Q: The target is the inhibitor I9 domain-containing protein from Fusarium oxysporum.

Target sequence: MDATKQIHLIAEGNNRPSSRQNLCVFIRLKAGAPARAHSSYAIRTLIQEKLSAVSNKIRQVFQARSGWAVLTADSETGDFLVEKQAEWAAELGATTVETNK

Starting binder: SMTVEEIFEEFRRAVESLPSDSTYDIYLQRIPDEDDLYVLVQLFRENPDGSEEYYGPIFAELSAEDADELEALLRQLQ

All structures and binding effects here are computed predictions, not experimental measurements.

The first round gives the binder tyrosine in place of Ser22 and glutamine in place of Tyr24. What happens?

A: Predicted binding is about the same, so the starting design remains the baseline. Tyr24 lies against the target's Lys5 and Ile7, whereas Gln24 makes backbone hydrogen bonds with the target's Gln6 and His8, perhaps an even trade. Tyr22 only grazes the target.

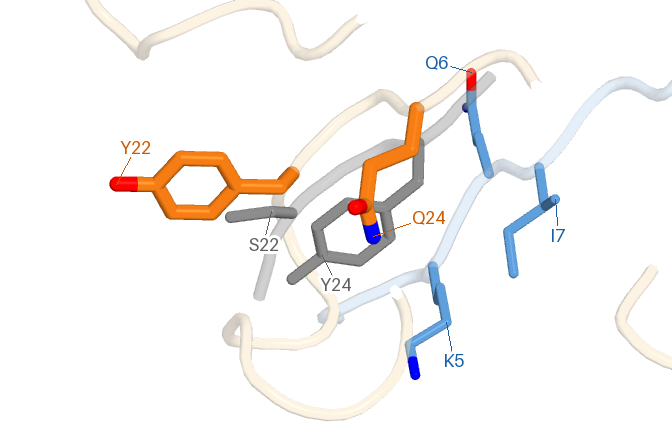
Gln24 and Tyr22 near the target's Lys5, Gln6 and Ile7, with old side chains gray, new ones orange and target residues blue. These views use one predicted model apiece and draw its polar contacts as dashes; the text follows the consensus of the predictions, so the two can differ.

Q: What about phenylalanine in place of Leu28, with tyrosine in place of Phe59?

A: This is expected to be a much weaker binder. It cannot be placed reliably on the target, so the new contacts are unknown. Leu28 hardly touches the target, but Phe59 rests on the target's Phe62 and Ala69, where an added hydroxyl may fit poorly.

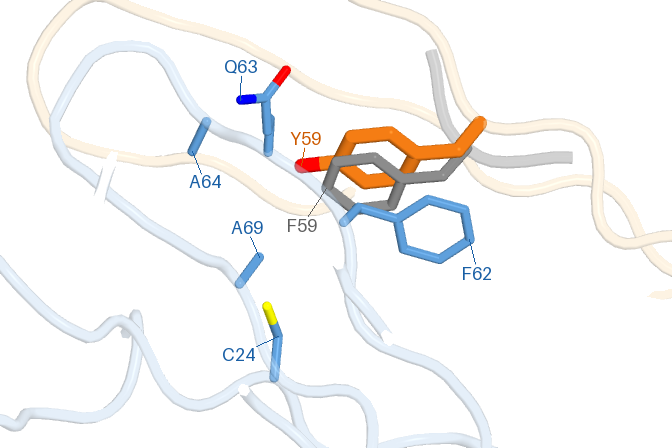
Tyrosine in place of Phe59, with the target's Phe62 and Ala69.

Q: And lysine in place of Asp21, with methionine in place of Asp33?

A: A much weaker binder is expected. Asp33 forms a salt bridge with the target's Arg28 and a hydrogen bond with its Ser66. Methionine stays against the target's Phe26 but supplies neither, a plausible cost. Lys21 remains peripheral, and the binder also loses contacts with the target's Arg20.

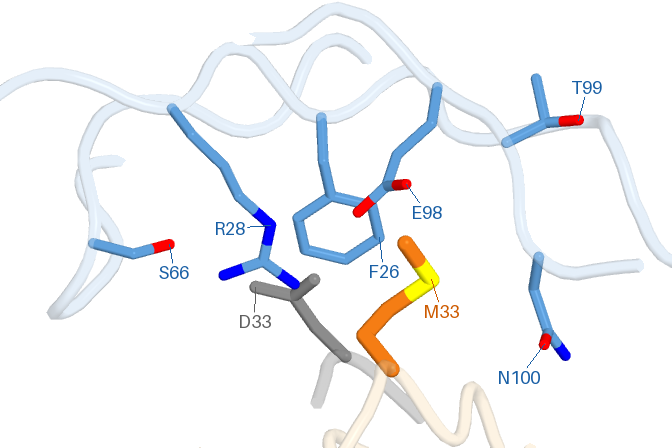
Methionine in place of Asp33, with the target's Phe26, Arg28 and Ser66.

Q: Isoleucine in place of Glu34, and phenylalanine in place of Glu71?

A: The pair is expected to make a far weaker binder, with no dependable binding arrangement. Isoleucine cannot keep Glu34's salt bridge to the target's Arg28, and a ring may be too bulky where Glu71 meets the target's Ala11. Either could be responsible.

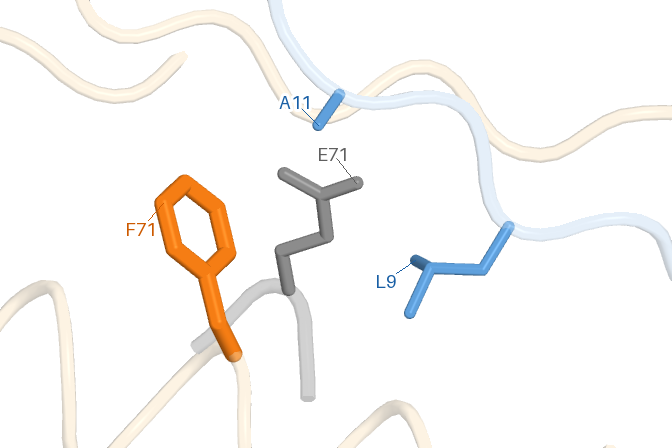
Phenylalanine in place of Glu71, with the target's Leu9 and Ala11.

Q: How does tryptophan in place of Tyr27 fare, with glutamine in place of Glu61?

A: Expected binding hardly changes, and the baseline stays. The larger ring still touches the target's Ile10, exchanging its Arg20 for its Arg16. Gln61 gives up a salt bridge to the target's Arg65, which therefore looks dispensable in this pairing.

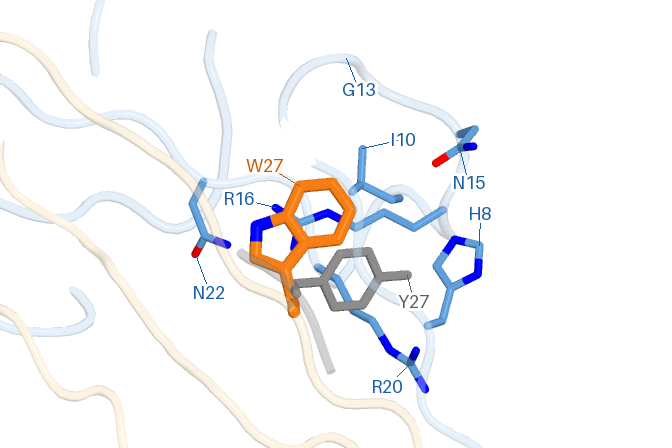
Tryptophan in place of Tyr27, with the target's Ile10, Arg16 and Arg20.

Q: What does asparagine in place of Tyr38 do alone?

A: It is expected to give a weaker binder. Tyr38 covers the target's Phe26 and Ala64 and hydrogen-bonds to the backbone of its Arg65. Asparagine only brushes that Phe26, and seems too short for either job.

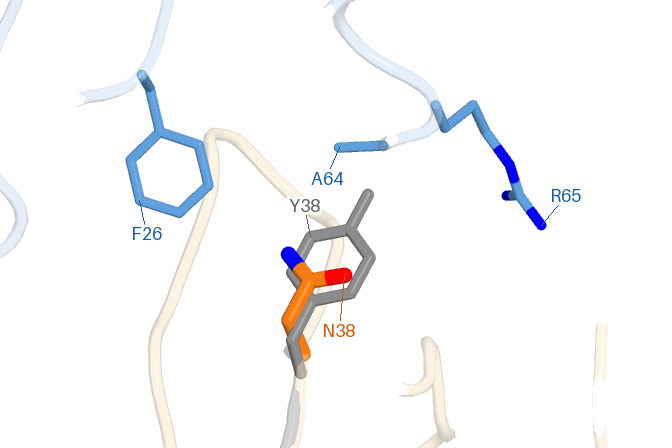
Asparagine in place of Tyr38, with the target's Phe26, Ala64 and Arg65.

Q: Suppose proline goes in place of both Glu16 and Glu71?

A: Expect a much weaker binder. Both sit in the binder's helices, which proline tends to disrupt. Position 16 still skims the target's Lys5, while position 71 moves from the target's Ala11 to its Glu12. The binder's Tyr27 and Leu74 also lose contacts, consistent with a disturbed fold.

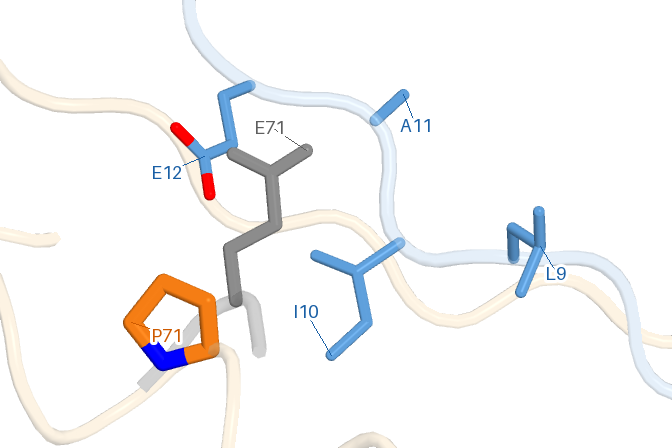
Proline in place of Glu71, with the target's Ala11 and Glu12.

Q: Next is valine in place of Thr23, with phenylalanine in place of Leu28.

A: This is expected to be a stronger binder, and it becomes the baseline. Both positions go from glancing to close contact: Val23 settles against the target's Gln6, and Phe28 meets its Ala11 while pairing backbones with its Ile10. Both residues suit strands, though their contributions cannot be separated. The result also casts suspicion on Tyr59 in the second round.

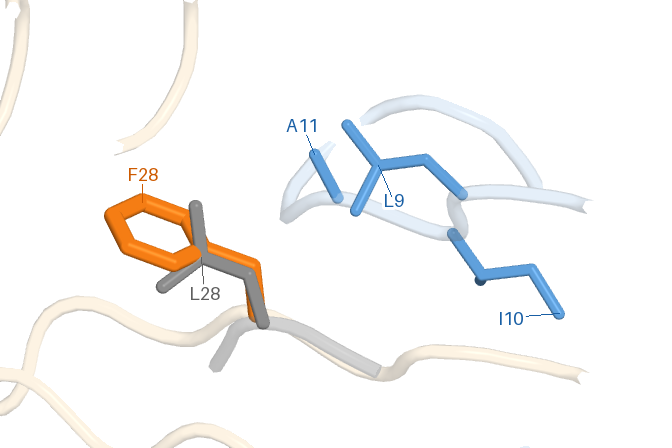
Phenylalanine in place of Leu28, with the target's Leu9, Ile10 and Ala11.

Q: On that baseline, what about valine in place of Asp25?

A: No real change in binding is predicted, so it is not kept. Valine holds the contact with the target's Ile10 but loses the salt bridge to its Arg20. New contacts from the binder's Leu18 and Glu71 may compensate.

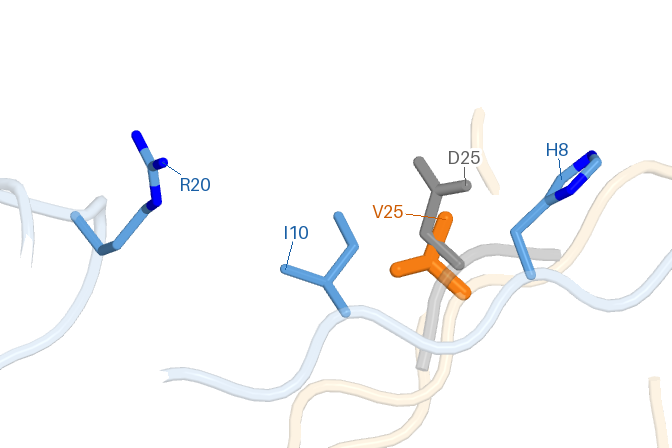
Valine in place of Asp25, with the target's Ile10 and Arg20.

Q: Phenylalanine in place of Tyr27, plus aspartate in place of Gln29?

A: The result is expected to be a weaker binder, and it docks differently. Tyr27 touches the target's Ile10, Arg20 and Gln21, hydrogen-bonding to the arginine; Phe27 lands by the target's Arg65 instead. Asp29 loses Gln29's contact with the target's Gln21. The missing hydroxyl or the new charge could be the cause.

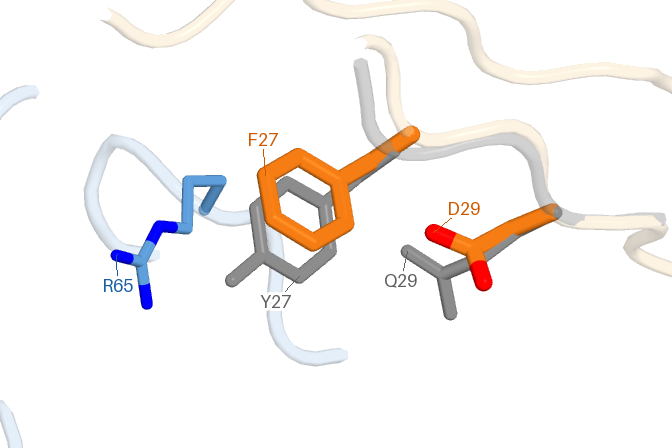
Phenylalanine in place of Tyr27 and aspartate in place of Gln29, with the target's Arg65 and the old binder laid onto the new pose.

Q: And methionine in place of Gln42?

A: A stronger binder is expected, making this the new baseline. Glutamine hydrogen-bonds to the target's Asn22 and Arg20 backbone, while methionine leans on the target's Leu71, probably a good match for its flexible, nonpolar chain. The binder's Tyr27 now bonds to the backbone of the target's Asn22 and Leu23. Glu34 loses its salt bridge, which is evidently not essential.

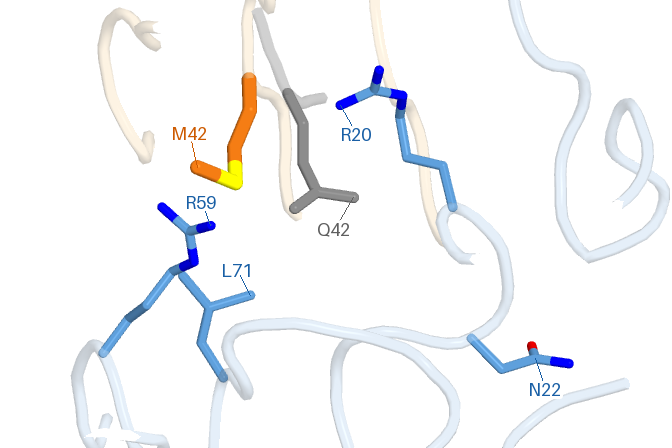
Methionine in place of Gln42, with the target's Arg20, Asn22 and Leu71.

Q: What comes of alanine in place of Leu18?

A: It is expected to be a far weaker binder. The backbone hydrogen bond to the target's Lys5 survives, and although the binder's Tyr27 loses its bond to the target's Asn22, other contacts appear. The contacts explain little; leucine may support the binder's own fold.

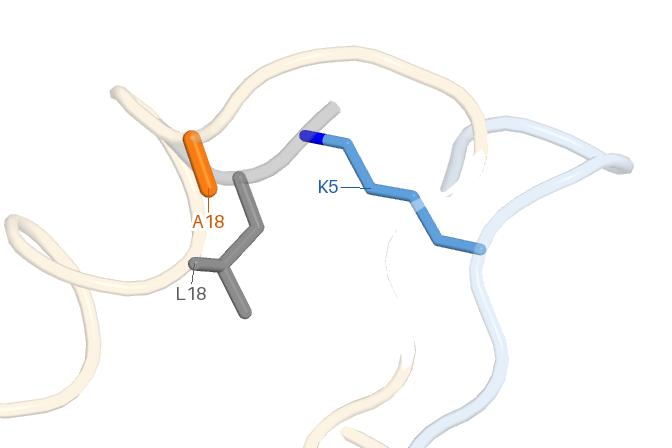
Alanine in place of Leu18, with the target's Lys5.

Q: Arginine in place of Glu46, with lysine in place of Arg75?

A: Together they are expected to make a stronger binder, and both join the baseline. The contacts do not show why. Position 46 has no lasting target contact either way, and Lys75 gives up Arg75's contact with the target's Leu9. The binder shifts, losing backbone pairing with the target's Gln6 and His8.

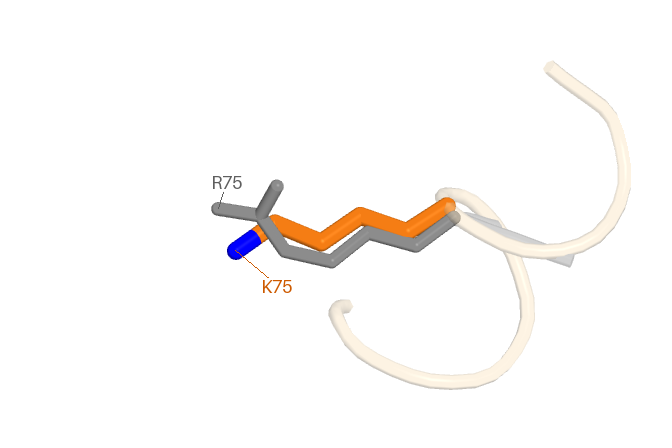
Lysine in place of Arg75, with the old binder laid onto the new pose and no target residue close enough to draw.

Q: How about isoleucine in place of Tyr55?

A: The prediction is a weaker binder. Tyr55 reaches the target's Ile7, but the shorter isoleucine makes no lasting contact. The binder shifts, and its Asp25 and Tyr27 lose polar links, so the ring may help hold it in position.

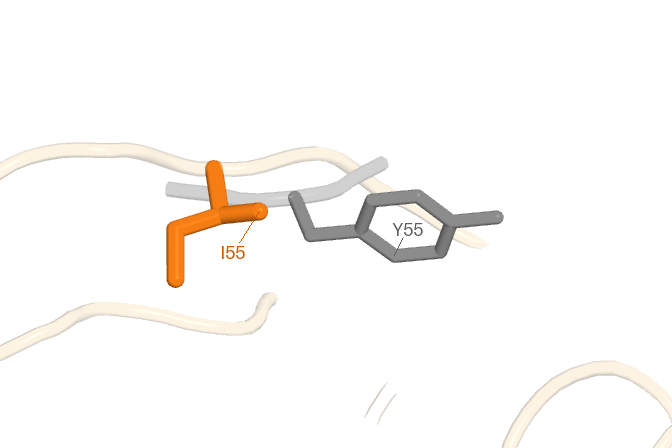
Isoleucine in place of Tyr55, with the old binder laid onto the new pose and no target residue close enough to draw.

Q: Histidine in place of Phe59?

A: Binding is expected to stay about level, and the baseline stands. Histidine keeps the contact with the target's Phe62 but not its Ala69. Since this polar ring is tolerated, any trouble with tyrosine here may reflect length more than polarity.

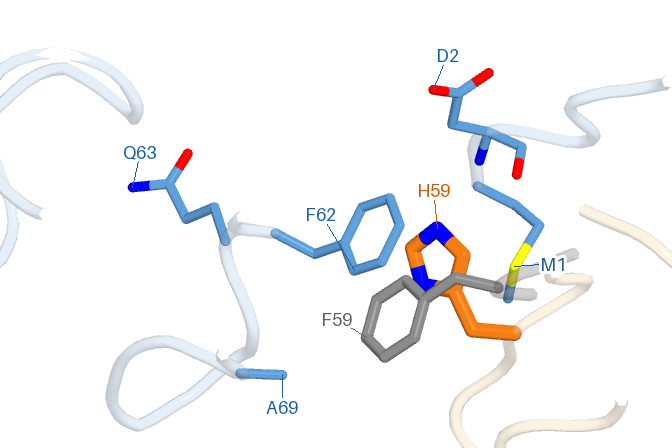
Histidine in place of Phe59, with the target's Phe62 and Ala69.

Q: What if isoleucine goes in place of both Glu10 and Phe44?

A: That is expected to yield a weaker binder. Phe44 spans the target's Arg20 and Leu23, while isoleucine touches only the arginine. The binder shifts, bringing its Arg46 near that same positive charge. Both effects may hurt, though Ile10, which loses a faint contact with the target's Lys5, could contribute.

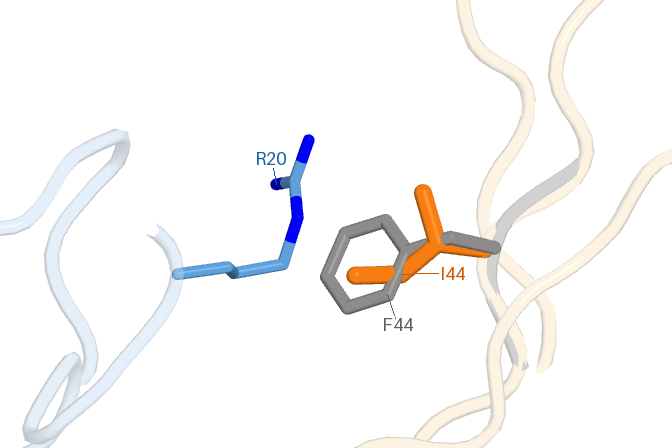
Isoleucine in place of Phe44, with the target's Arg20 and the old binder laid onto the new pose.

Q: Isoleucine in place of Arg13, and glutamine in place of Glu52?

A: A much weaker binder is expected. Glu52 pairs backbones with the target's Glu12 and forms a salt bridge with its Arg20; neutral glutamine keeps neither. Position 13 has no lasting target contact, but its mutation could affect the binder's helix.

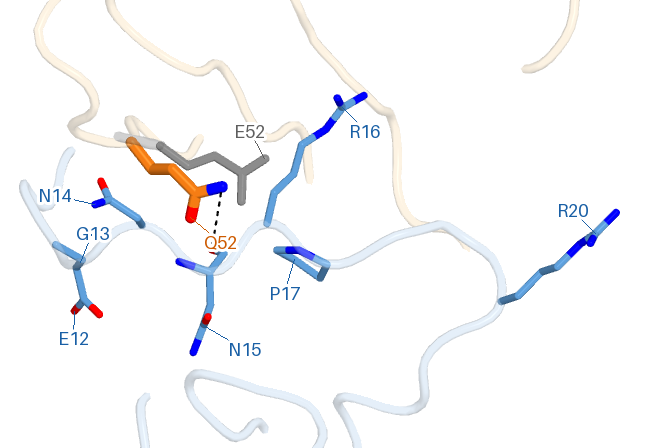
Glutamine in place of Glu52, with the target's Glu12 and Arg20.

Q: And phenylalanine in place of Leu18, with tyrosine in place of Glu52?

A: This one is expected to be a weaker binder. Position 18 stays off the target. Tyr52 pairs backbones with the target's Gly13 and lies against its Asn14 and Arg16, but the target's Arg20 loses the binder's Glu52, Asp25 and Tyr27 as partners. That again suggests an acid suits position 52, though neither round isolates it.

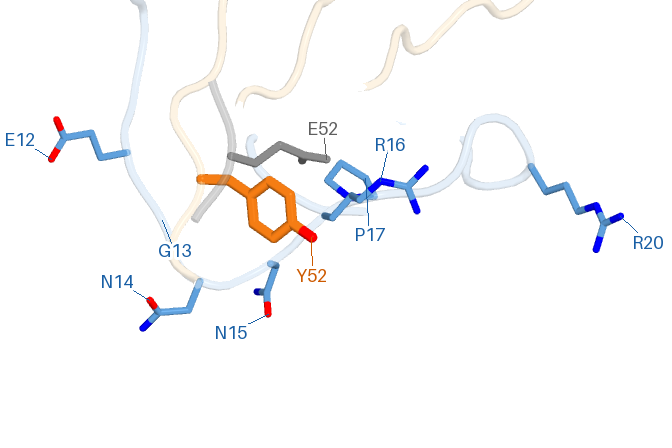
Tyrosine in place of Glu52, with the target's Gly13, Asn14, Arg16 and Arg20.

Q: Which design is best overall?

A: The one carrying Val23, Phe28, Met42, Arg46 and Lys75. It is expected to be a much stronger binder than the start, and its interface is predicted with confidence.

Final binder: SMTVEEIFEEFRRAVESLPSDSVYDIYFQRIPDEDDLYVLVMLFRRNPDGSEEYYGPIFAELSAEDADELEALLKQLQ

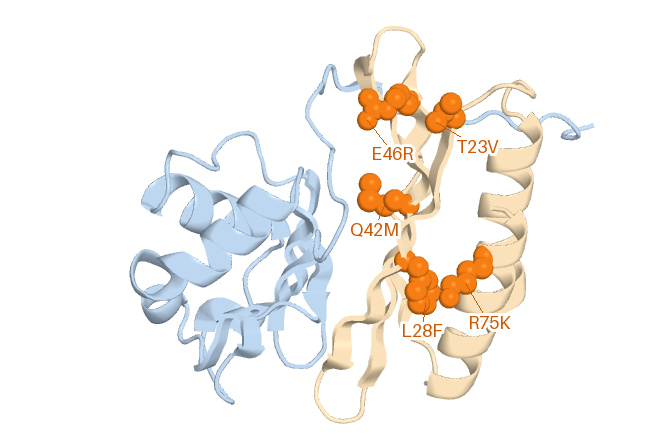
The final complex, with the target pale blue, the binder pale orange and side chains that differ from the start as orange spheres.

Q: What does this target want from a binder?

A: The predictions favor nonpolar side chains over the target's Cys24, Phe26, Phe62 and Leu71, supplied by the binder's Ile31, Leu40, Met42, Pro57 and a compact ring at 59. They favor aromatic reach from the binder's Tyr38, Tyr55 and probably Phe44, with Tyr27 and Tyr38 also hydrogen-bonding to target backbone. Acids at binder positions 33 and 52, facing the target's Arg28 and Arg20, appear valuable, though that evidence comes from paired mutations. Those at 25, 34 and 61 seem more expendable.

The predictions argue against shortening the binder's Leu18, Tyr38 or Tyr55 and, less directly, against prolines in its helices, tyrosine at 59, and removing the charge at 33 or 52.